The target is the YTH domain of Drosophila melanogaster YTH domain-containing protein 1: TRFFLIKSNNSDNVQLSKNKSVWATLPQNDANLNQAFKEARNVLLIFSVNESGKFAGFARMAAPSRRDIPQVAWVLPPSISPKALGGVIELDWICRKELSFNATLHLHNTWNEGKPVKIGRDGQEIEPKIGGELCRLF

The starting binder is an antibody Fv with heavy and light variable domains: VH: QVQLVQSGAEVKKPGASVKVSCKAFGYTFTAHDIHWVRQAPGQGLEWVGWIHPEDGYTNYAQKFQGRVTMTRDTSISTAYMELSRLRSDDTAVYYCAREINVIINGLIWGQGTMVTVSS VL: DIQMTQSPSSVSASVGDRVTIACRASESINMNLNWYQQRPGKAPQLLIYAASLLASGVPSRFSGSGSGTDFTLTINSLQPEDFATYYCQQYKSWSLTFGGGTKLEIK

Predicted starting complex, target first:
């Protein structure tokens, strides 16, 4: 199983994702997630809304991203055009519960230079042992 | 309106230290990392390090290990970079910068602080 | 650290020309590459992110391409306001690194 940190600028998009069981990200992350889907039996996406101080749940990637269906009407910052997004990523939401960063301070991501797991850019892969431990804390 | 406002120009002698400040406006200071990048006159951009303002975690470029200290004061939304044992080749404009948002990892830059080291 | 090598170090071109600037990473950075434009006396400004995506307000004559280790910035139909220095920058590592810069001079 492989684990990736997903960052959102706002809670609205995470709620849309939970309601519609889809996600979208920039093409670089989209391509990386599709490759991980080919290479692993499960790819888990662990969500965090910026400035929230917590993780927002996690979901399993259900299929490679696709471009033959329309994007959800995401709430995008002005700096991001809808045309900049990759494909639609279908998800199976596993846990919709939040987890405070304060409960995760003992976890360090060796694949992010040993930084606390709460620290990472959108699309950051989490070392599988740490990713599994993080998911168990929800 | 995100804005990073830096302290004024400094003139120092070799062997001294300098501390540059970077005050953040228009966003939650602890939500975004602060990078420091310098540029010697007529030269390119050189990354110095970064700080995670929420907990003070830092990461420095190897070249600056042992000479640079990055700190912050969250009560006044301000990051600091202190460079010690200054040499003439530390003369540069020092920039603080943060990422535009969590999706776009490009940087929004402060106005820069000229640090001149001369005997 | 991931080293970024940029070429050429300078280029002179005429208004209307097509200019290509190269950037090579010492190891694969996938698409984790930004391009900045820096005008004299100013802080750098983001031009392209994620190797190929235009930053807000950037004219369509700018384009970026590449992945892995080899990247290219292209300016089609060069304009007088495009004289500046251009830098590539990787962000695969938290230890950010920049290319040495390419100074573009307009004939």
């Amino acid at each position: 199983t492989r684990f990736f940190l997903i960052k959102s600028n706002n809670s609205d998009n995470v709620q849309l994702s939970k309601n519609k069981s889809v996600w979208a990200t920039l093409p670089q992350n989209d391509a990386n997630l599709n490759q991980a889907f080919k290479e692993a039996r499960n790819v888990l996406l662990i969500f965090s809304v910026n400035e929230s101080g917590k993780f927002a749940g996690f979901a399993r990637m259900a299929a490679p991203s696709r471009r033959d269906i329309p994007q959800v009407a995401w709430v995008l910052p002005p700096s991001i055009s809808p045309k900049a997004l990759g494909g639609v990523i279908e998800l199976d939401w596993i846990c919709r519960k939040e987890l405070s960063f304060n409960a995760t301070l003992h976890l360090h991501n060796t694949w992010n230079e040993g930084k606390p797991v709460k620290i990472g850019r959108d699309g950051q892969e989490i070392e599988p042992k740490i990713g599994g431990e993080l998911c168990r804390l929800f | 309106q995100v804005q990073l406002v830096q302290s004024g120009a400094e003139v120092k002698k070799p062997g001294a230290s300098v501390k540059v400040s970077c005050k953040a406006f228009g966003y939650t200071f602890t939500a975004h990392d602060i990078h420091w990048v310098r540029q010697a006159p007529g030269q390119g951009l050189e990354w110095v390090g970064w700080i995670h303002p929420e907990d003070g975690y830092t990461n420095y470029a190897q070249k600056f290990q042992g000479r640079v200290t990055m700190t912050r004061d969250t009560s006044i939304s301000t990051a600091y970079m202190e460079l010690s044992r200054l040499r003439s080749d530390d003369t540069a404009v020092y920039y603080c910068a943060r990422e535009i948002n969590v999706i776009i990892n490009g940087l929004i830059w402060g106005q820069g602080t000229m640090v001149t080291v001369s005997s | 650290d991931i080293q970024m090598t940029q070429s050429p170090s300078s280029v002179s071109a005429s208004v209307g020309d097509r200019v290509t600037i190269a950037c090579r990473a010492s190891e694969s950075i996938n698409m984790n590459l930004n391009w900045y434009q820096q005008r004299p006396g100013k802080a750098p400004q983001l031009l392209i992110y994620a190797a190929s995506l235009l930053a807000s307000g950037v004219p369509s004559r700018f384009s970026g391409s590449g992945s892995g280790t080899d990247f290219t910035l292209t300016i089609n139909s060069l304009q007088p306001e495009d004289f500046a220095t251009y830098y590539c920058q990787q962000y695969k590592s938290w230890s950010l690194t920049f290319g040495g810069g390419t100074k573009l001079e307009i004939k």

The site consists mostly of target loops. Heavy CDR3 lies against K7, S8, N9, L26, S79 and I80, while heavy CDR1 meets E51. A basic stretch containing K115, K118 and R121 is shared among heavy CDR2, heavy CDR3 and light CDR3. Binder residues are labelled heavy or light, and unlabelled residues belong to the target. Numbering is sequential along each chain.

All structures and binding outcomes described here are computed rather than measured. Each step modifies the current lead, the best design so far.

## Step 1: heavy 54

The binder is changed by heavy E54->R, and a large impairment of binding is predicted. The original glutamate forms a salt bridge with K118, whereas the variant cannot be placed reliably on the target. Repulsion between arginine and lysine is a plausible cause. The starting design remains the lead.

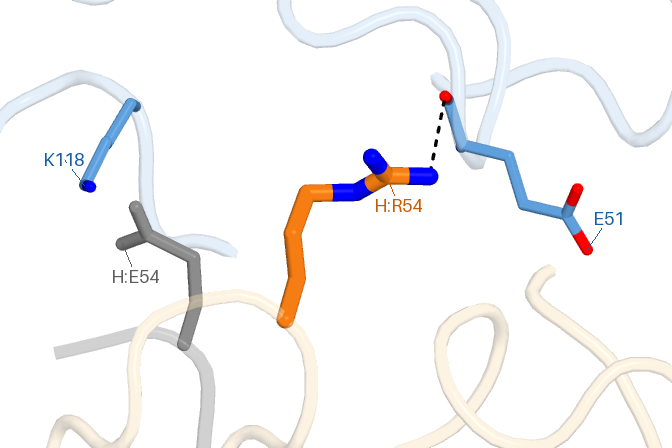
Heavy E54->R is shown with the old side chain in gray, the new one in orange, and target E51 and K118 in blue. Throughout, dashed lines are the polar contacts of just the one model drawn; the text counts only contacts that most of the models share.

## Step 2: heavy 50, light 31 and light 91

The predicted affinity of the heavy W50->Y + light M31->Y + light Y91->R variant sinks far below that of the current lead. The original residues rest against K115, Q28 and R121, respectively, and no dependable complex emerges after the change. Placing an arginine beside R121 may be unfavorable, but the three effects cannot be separated.

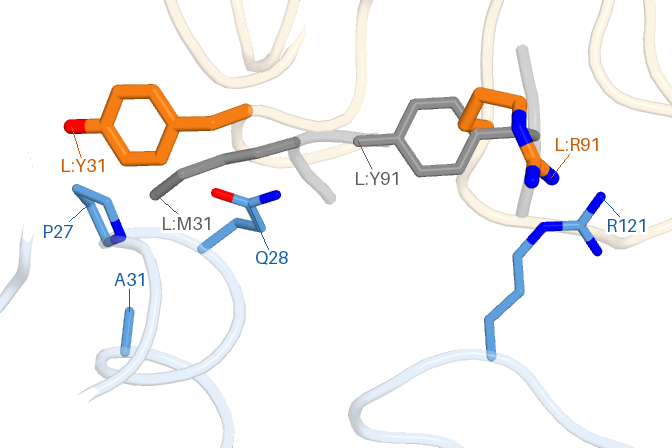
Light Y91->R and light M31->Y are shown near target P27, Q28, A31 and R121.

## Step 3: light 94

For light W94->E, the computed result is a regression from the current lead. Tryptophan hydrogen-bonds to N112 and spreads across N112, E113, K115, I119, G120 and R121. Glutamate makes only a salt bridge with K115 and a contact with R121. One charge pair apparently cannot replace the broad surface of the indole ring.

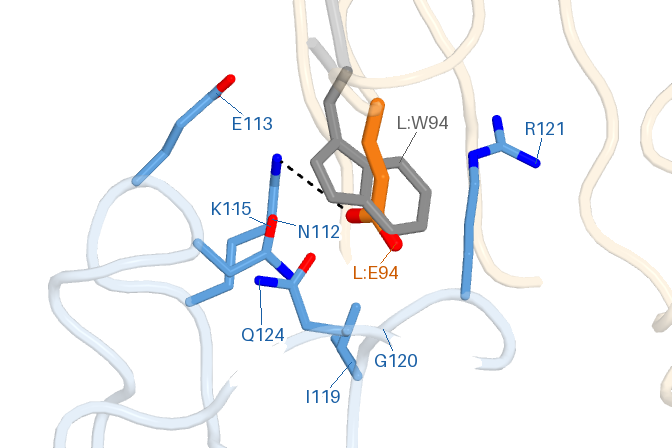
Light W94->E is shown among target N112, E113, K115, I119, G120 and R121.

## Step 4: heavy 28

The substitution heavy T28->S has no net effect on predicted binding. Serine keeps the hydrogen bond to E51 but loses threonine's packing against it, while nearby residues add hydrogen bonds to E51. The methyl group seems dispensable, but the substitution is not carried forward.

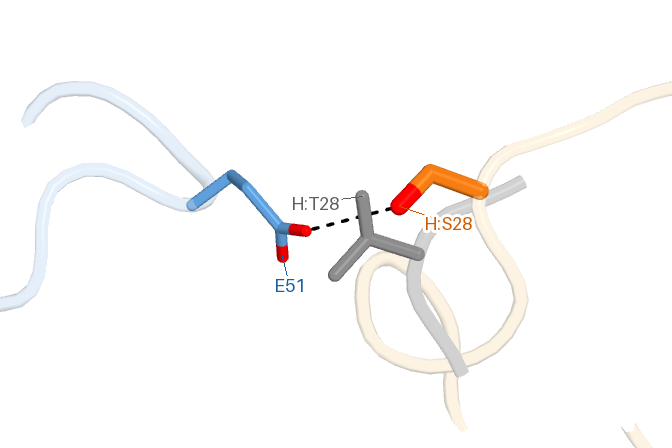
Heavy T28->S is shown beside target E51.

## Step 5: light 55

With light A55->L, predicted affinity rises above that of the current lead. Alanine has no persistent target contact, whereas leucine just reaches S79, and neighboring light S56 now settles against that residue. The larger side chain may act mainly by positioning light CDR2. This variant becomes the lead.

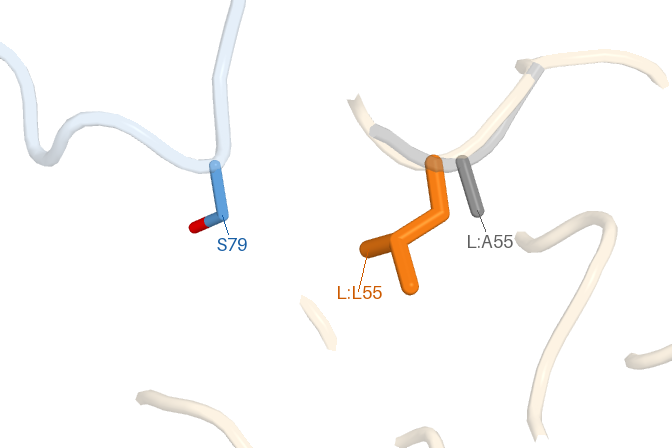
Light A55->L is shown near target S79.

## Step 6: heavy 57

Heavy Y57->W registers as a predicted regression from the current lead. Both rings lie against K115, P116 and I119, so the larger one finds no new partner. Hydrogen bonds appear elsewhere, but heavy E99 loses its salt bridge with R121 and light W94 loses contact with I119. The extra bulk may disturb these interactions.

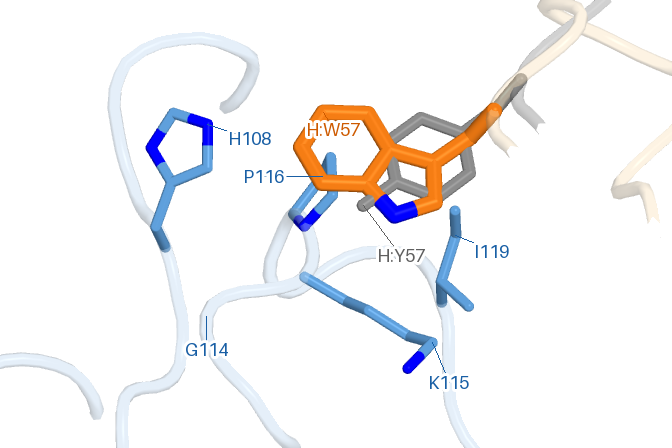
Heavy Y57->W is shown with target K115, P116 and I119.

## Step 7: heavy 31

The binder is changed by heavy A31->Y, and weaker binding is expected. Tyrosine retains alanine's contact with E51 and adds a hydrogen bond to its backbone. However, heavy Y57 leaves K115, and the salt bridge between heavy E99 and R121 disappears. Accommodating a large residue here seems to cost contacts elsewhere.

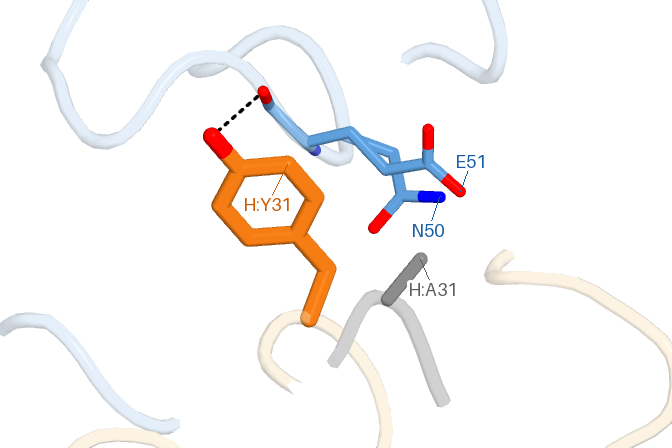
Heavy A31->Y is shown beside target N50 and E51.

## Step 8: heavy 103

The modelled affinity of the heavy I103->L variant edges slightly above that of the current lead. Both isomers contact L26, I80 and D122, and the only other difference is that heavy N101 loses contact with N9. The contacts do not explain this small gain. The substitution is retained alongside light A55->L.

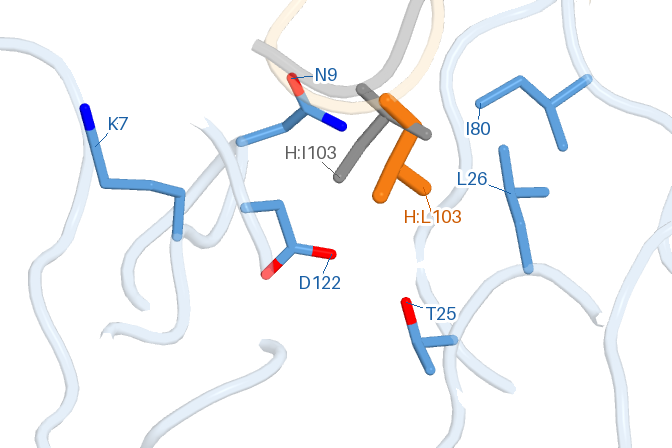
Heavy I103->L is shown among target residues including L26, I80 and D122.

## Step 9: heavy 31, 33 and 52

For heavy A31->G + heavy D33->Y + heavy H52->D, the computed result is an improvement on the current lead. Heavy G31 gives up packing against E51 but keeps a backbone hydrogen bond to N50. Heavy Y33 grazes I119, where aspartate had no stable partner. Heavy D52 exchanges histidine's contact with I119 for a salt bridge with K118, joining heavy D55 at that lysine.

Charge complementarity is an attractive explanation, although no single substitution can be credited. All three pass into the lead.

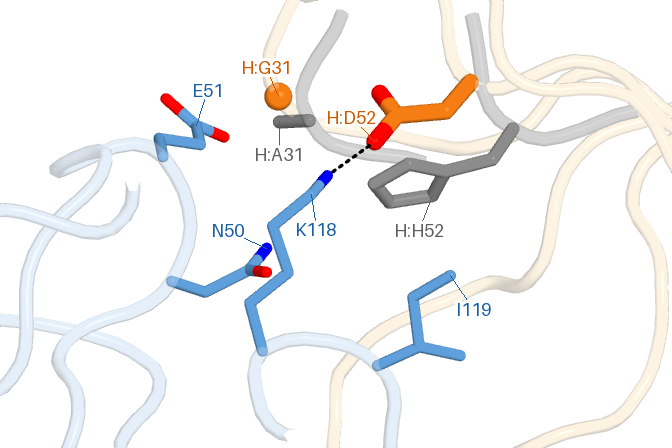
Heavy A31->G and heavy H52->D are shown with target N50, E51, K118 and I119.

## Step 10: heavy 28, 54 and 102

The binder receives heavy T28->S + heavy E54->Y + heavy V102->G, and the predicted consequence is impaired binding. Heavy S28 touches E51 but loses the hydrogen bond. Heavy Y54 replaces a glutamate that by now has no regular partner, and reaches target G53, F101, N102 and K118. Heavy G102 makes only glancing contacts, where valine fitted against K7, S8, N9 and N50 with a backbone hydrogen bond to N9. The losses appear to outweigh the gains, though this step alone cannot apportion them.

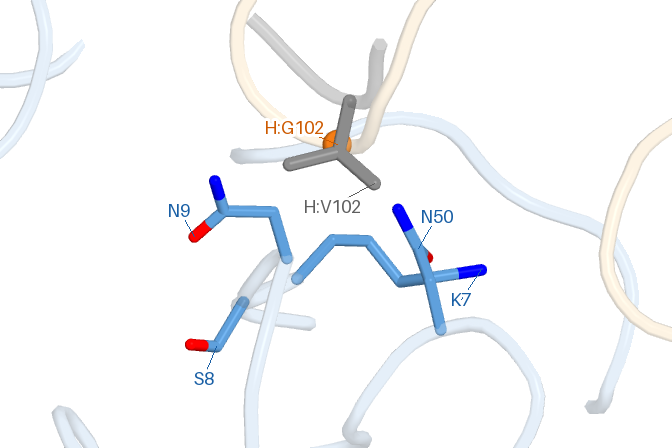
Heavy V102->G is shown with target K7, S8, N9 and N50.

## Step 11: heavy 31, 59 and 102

With heavy G31->K + heavy N59->E + heavy V102->L, predicted affinity falls far below that of the current lead. Beforehand, heavy G31 and heavy V102 both engage N50, and heavy N59 brushes K115. The variant has no trustworthy bound arrangement, so crowding near N50 by two larger side chains remains a conjecture.

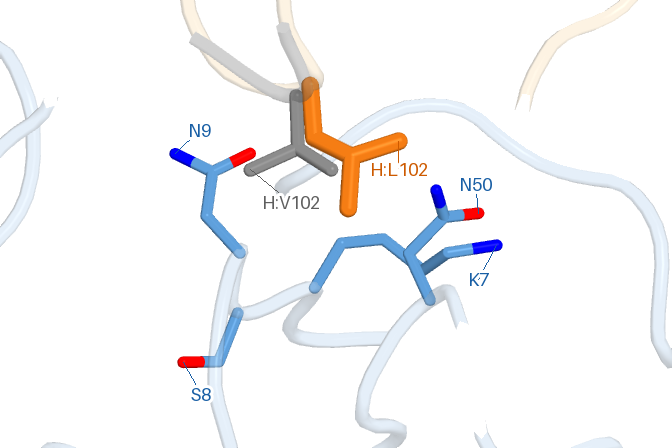
Heavy V102->L is shown with target K7, S8, N9 and N50.

## Step 12: heavy 32, 57 and 101

Heavy H32->N + heavy Y57->R + heavy N101->M registers as a large predicted regression from the current lead. Heavy N32 keeps the hydrogen bond to E51 but not the packing, and heavy R57 keeps P116 but loses I119. Heavy M101 gains P77 while giving up the hydrogen bond to S79. Both salt bridges to K118 also vanish, perhaps because arginine brings positive charge to the basic loop, although its effect is not isolated.

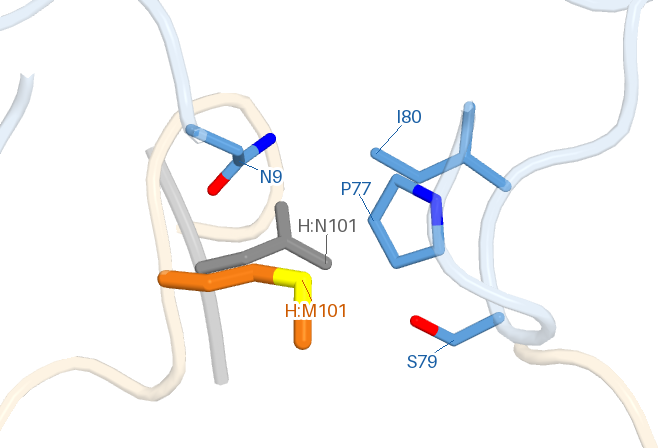
Heavy N101->M is shown near target N9, P77, S79 and I80.

## Step 13: light 91

The substitution light Y91->M is predicted to impair binding. Like tyrosine, methionine lies against R121 and hydrogen-bonds to it through the backbone. Yet heavy N105 loses contact with R121, and light S93 and light W94 lose hydrogen bonds to E113. The rigid ring may organize its surroundings better than a flexible chain can.

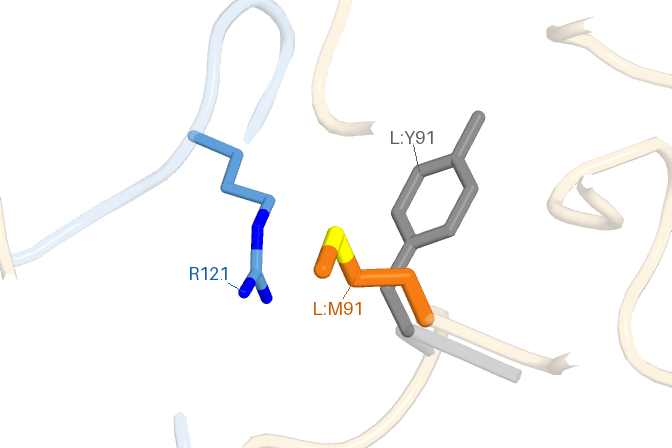
Light Y91->M is shown beside target R121.

## Step 14: heavy 102

The computed affinity of the heavy V102->G variant sinks below that of the current lead. Close packing against K7, S8, N9 and N50 gives way to marginal contacts, and the backbone hydrogen bond to N9 is lost. This substitution from step 10 is therefore unfavorable by itself, probably because valine both fills space and restrains the loop.

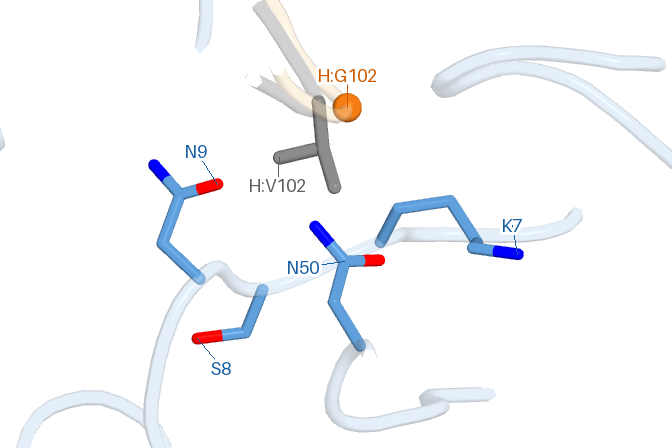
Heavy V102->G is shown against target K7, S8, N9 and N50.

## Step 15: heavy 105

For heavy N105->D, the prediction is a regression from the current lead. Aspartate preserves asparagine's packing against R121 and adds a salt bridge, but heavy E99 loses its own bridge to that arginine. The two acids may compete for one partner, so the added charge brings no additional pairing.

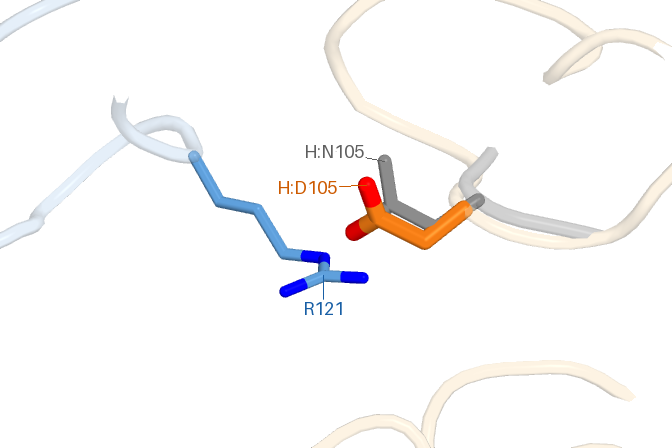
Heavy N105->D is shown beside target R121.

## Step 16: heavy 33

The binder is changed by heavy Y33->W, and modelled binding weakens. Tryptophan rests more fully on I119 than tyrosine does, while heavy Y57 gains contact with K115 and light W94 with N112. These additions do not account for the decline, and the lead is unchanged.

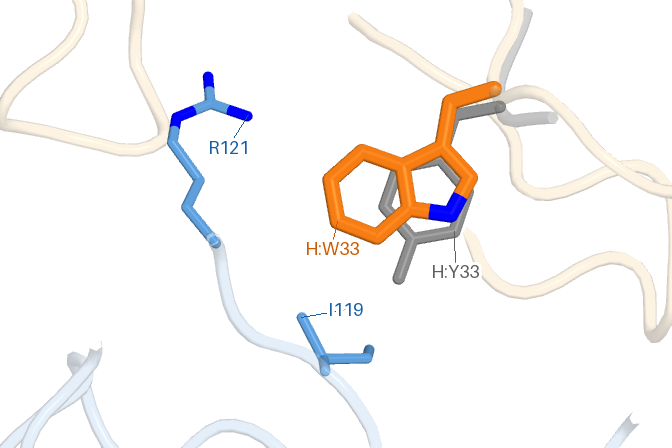
Heavy Y33->W is shown with target I119 and R121.

## The resulting design

The best design overall is the lead established in step 9: VH: QVQLVQSGAEVKKPGASVKVSCKAFGYTFTGHYIHWVRQAPGQGLEWVGWIDPEDGYTNYAQKFQGRVTMTRDTSISTAYMELSRLRSDDTAVYYCAREINVLINGLIWGQGTMVTVSS VL: DIQMTQSPSSVSASVGDRVTIACRASESINMNLNWYQQRPGKAPQLLIYAASLLLSGVPSRFSGSGSGTDFTLTINSLQPEDFATYYCQQYKSWSLTFGGGTKLEIK

It carries heavy A31->G + heavy D33->Y + heavy H52->D + heavy I103->L + light A55->L, and is predicted to bind far better than the starting Fv, with a confidently modelled interface.

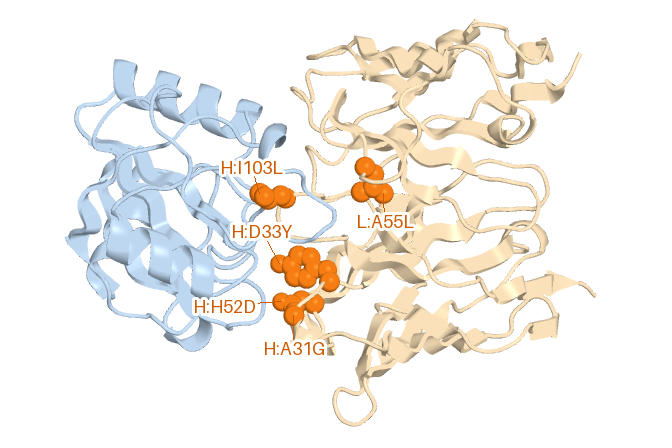
The final complex is shown with the target in pale blue, the binder in pale orange, and side chains that differ from the start as orange spheres.

The predictions favor an aliphatic heavy CDR3 tip, with valine at heavy 102 against K7, S8, N9 and N50, leucine narrowly preferred at heavy 103, and heavy I104 on S79 and I80. Along the basic loop they favor acids and aromatic rings together. Heavy D52 and heavy D55 pair with K118, and heavy E99 with R121, while heavy W50, heavy Y57, light Y91 and light W94 supply the packing. At the margins, they favor a small residue at heavy 31, hydrogen-bonding side chains facing E51, and leucine at light 55.

They disfavor new positive charge near the basic loop, a further acid at heavy 105, glycine at heavy 102, and loss of the rings at light 91 and light 94. At heavy 33 and heavy 57, tyrosine is preferred to tryptophan, even though the larger ring brings new contacts elsewhere.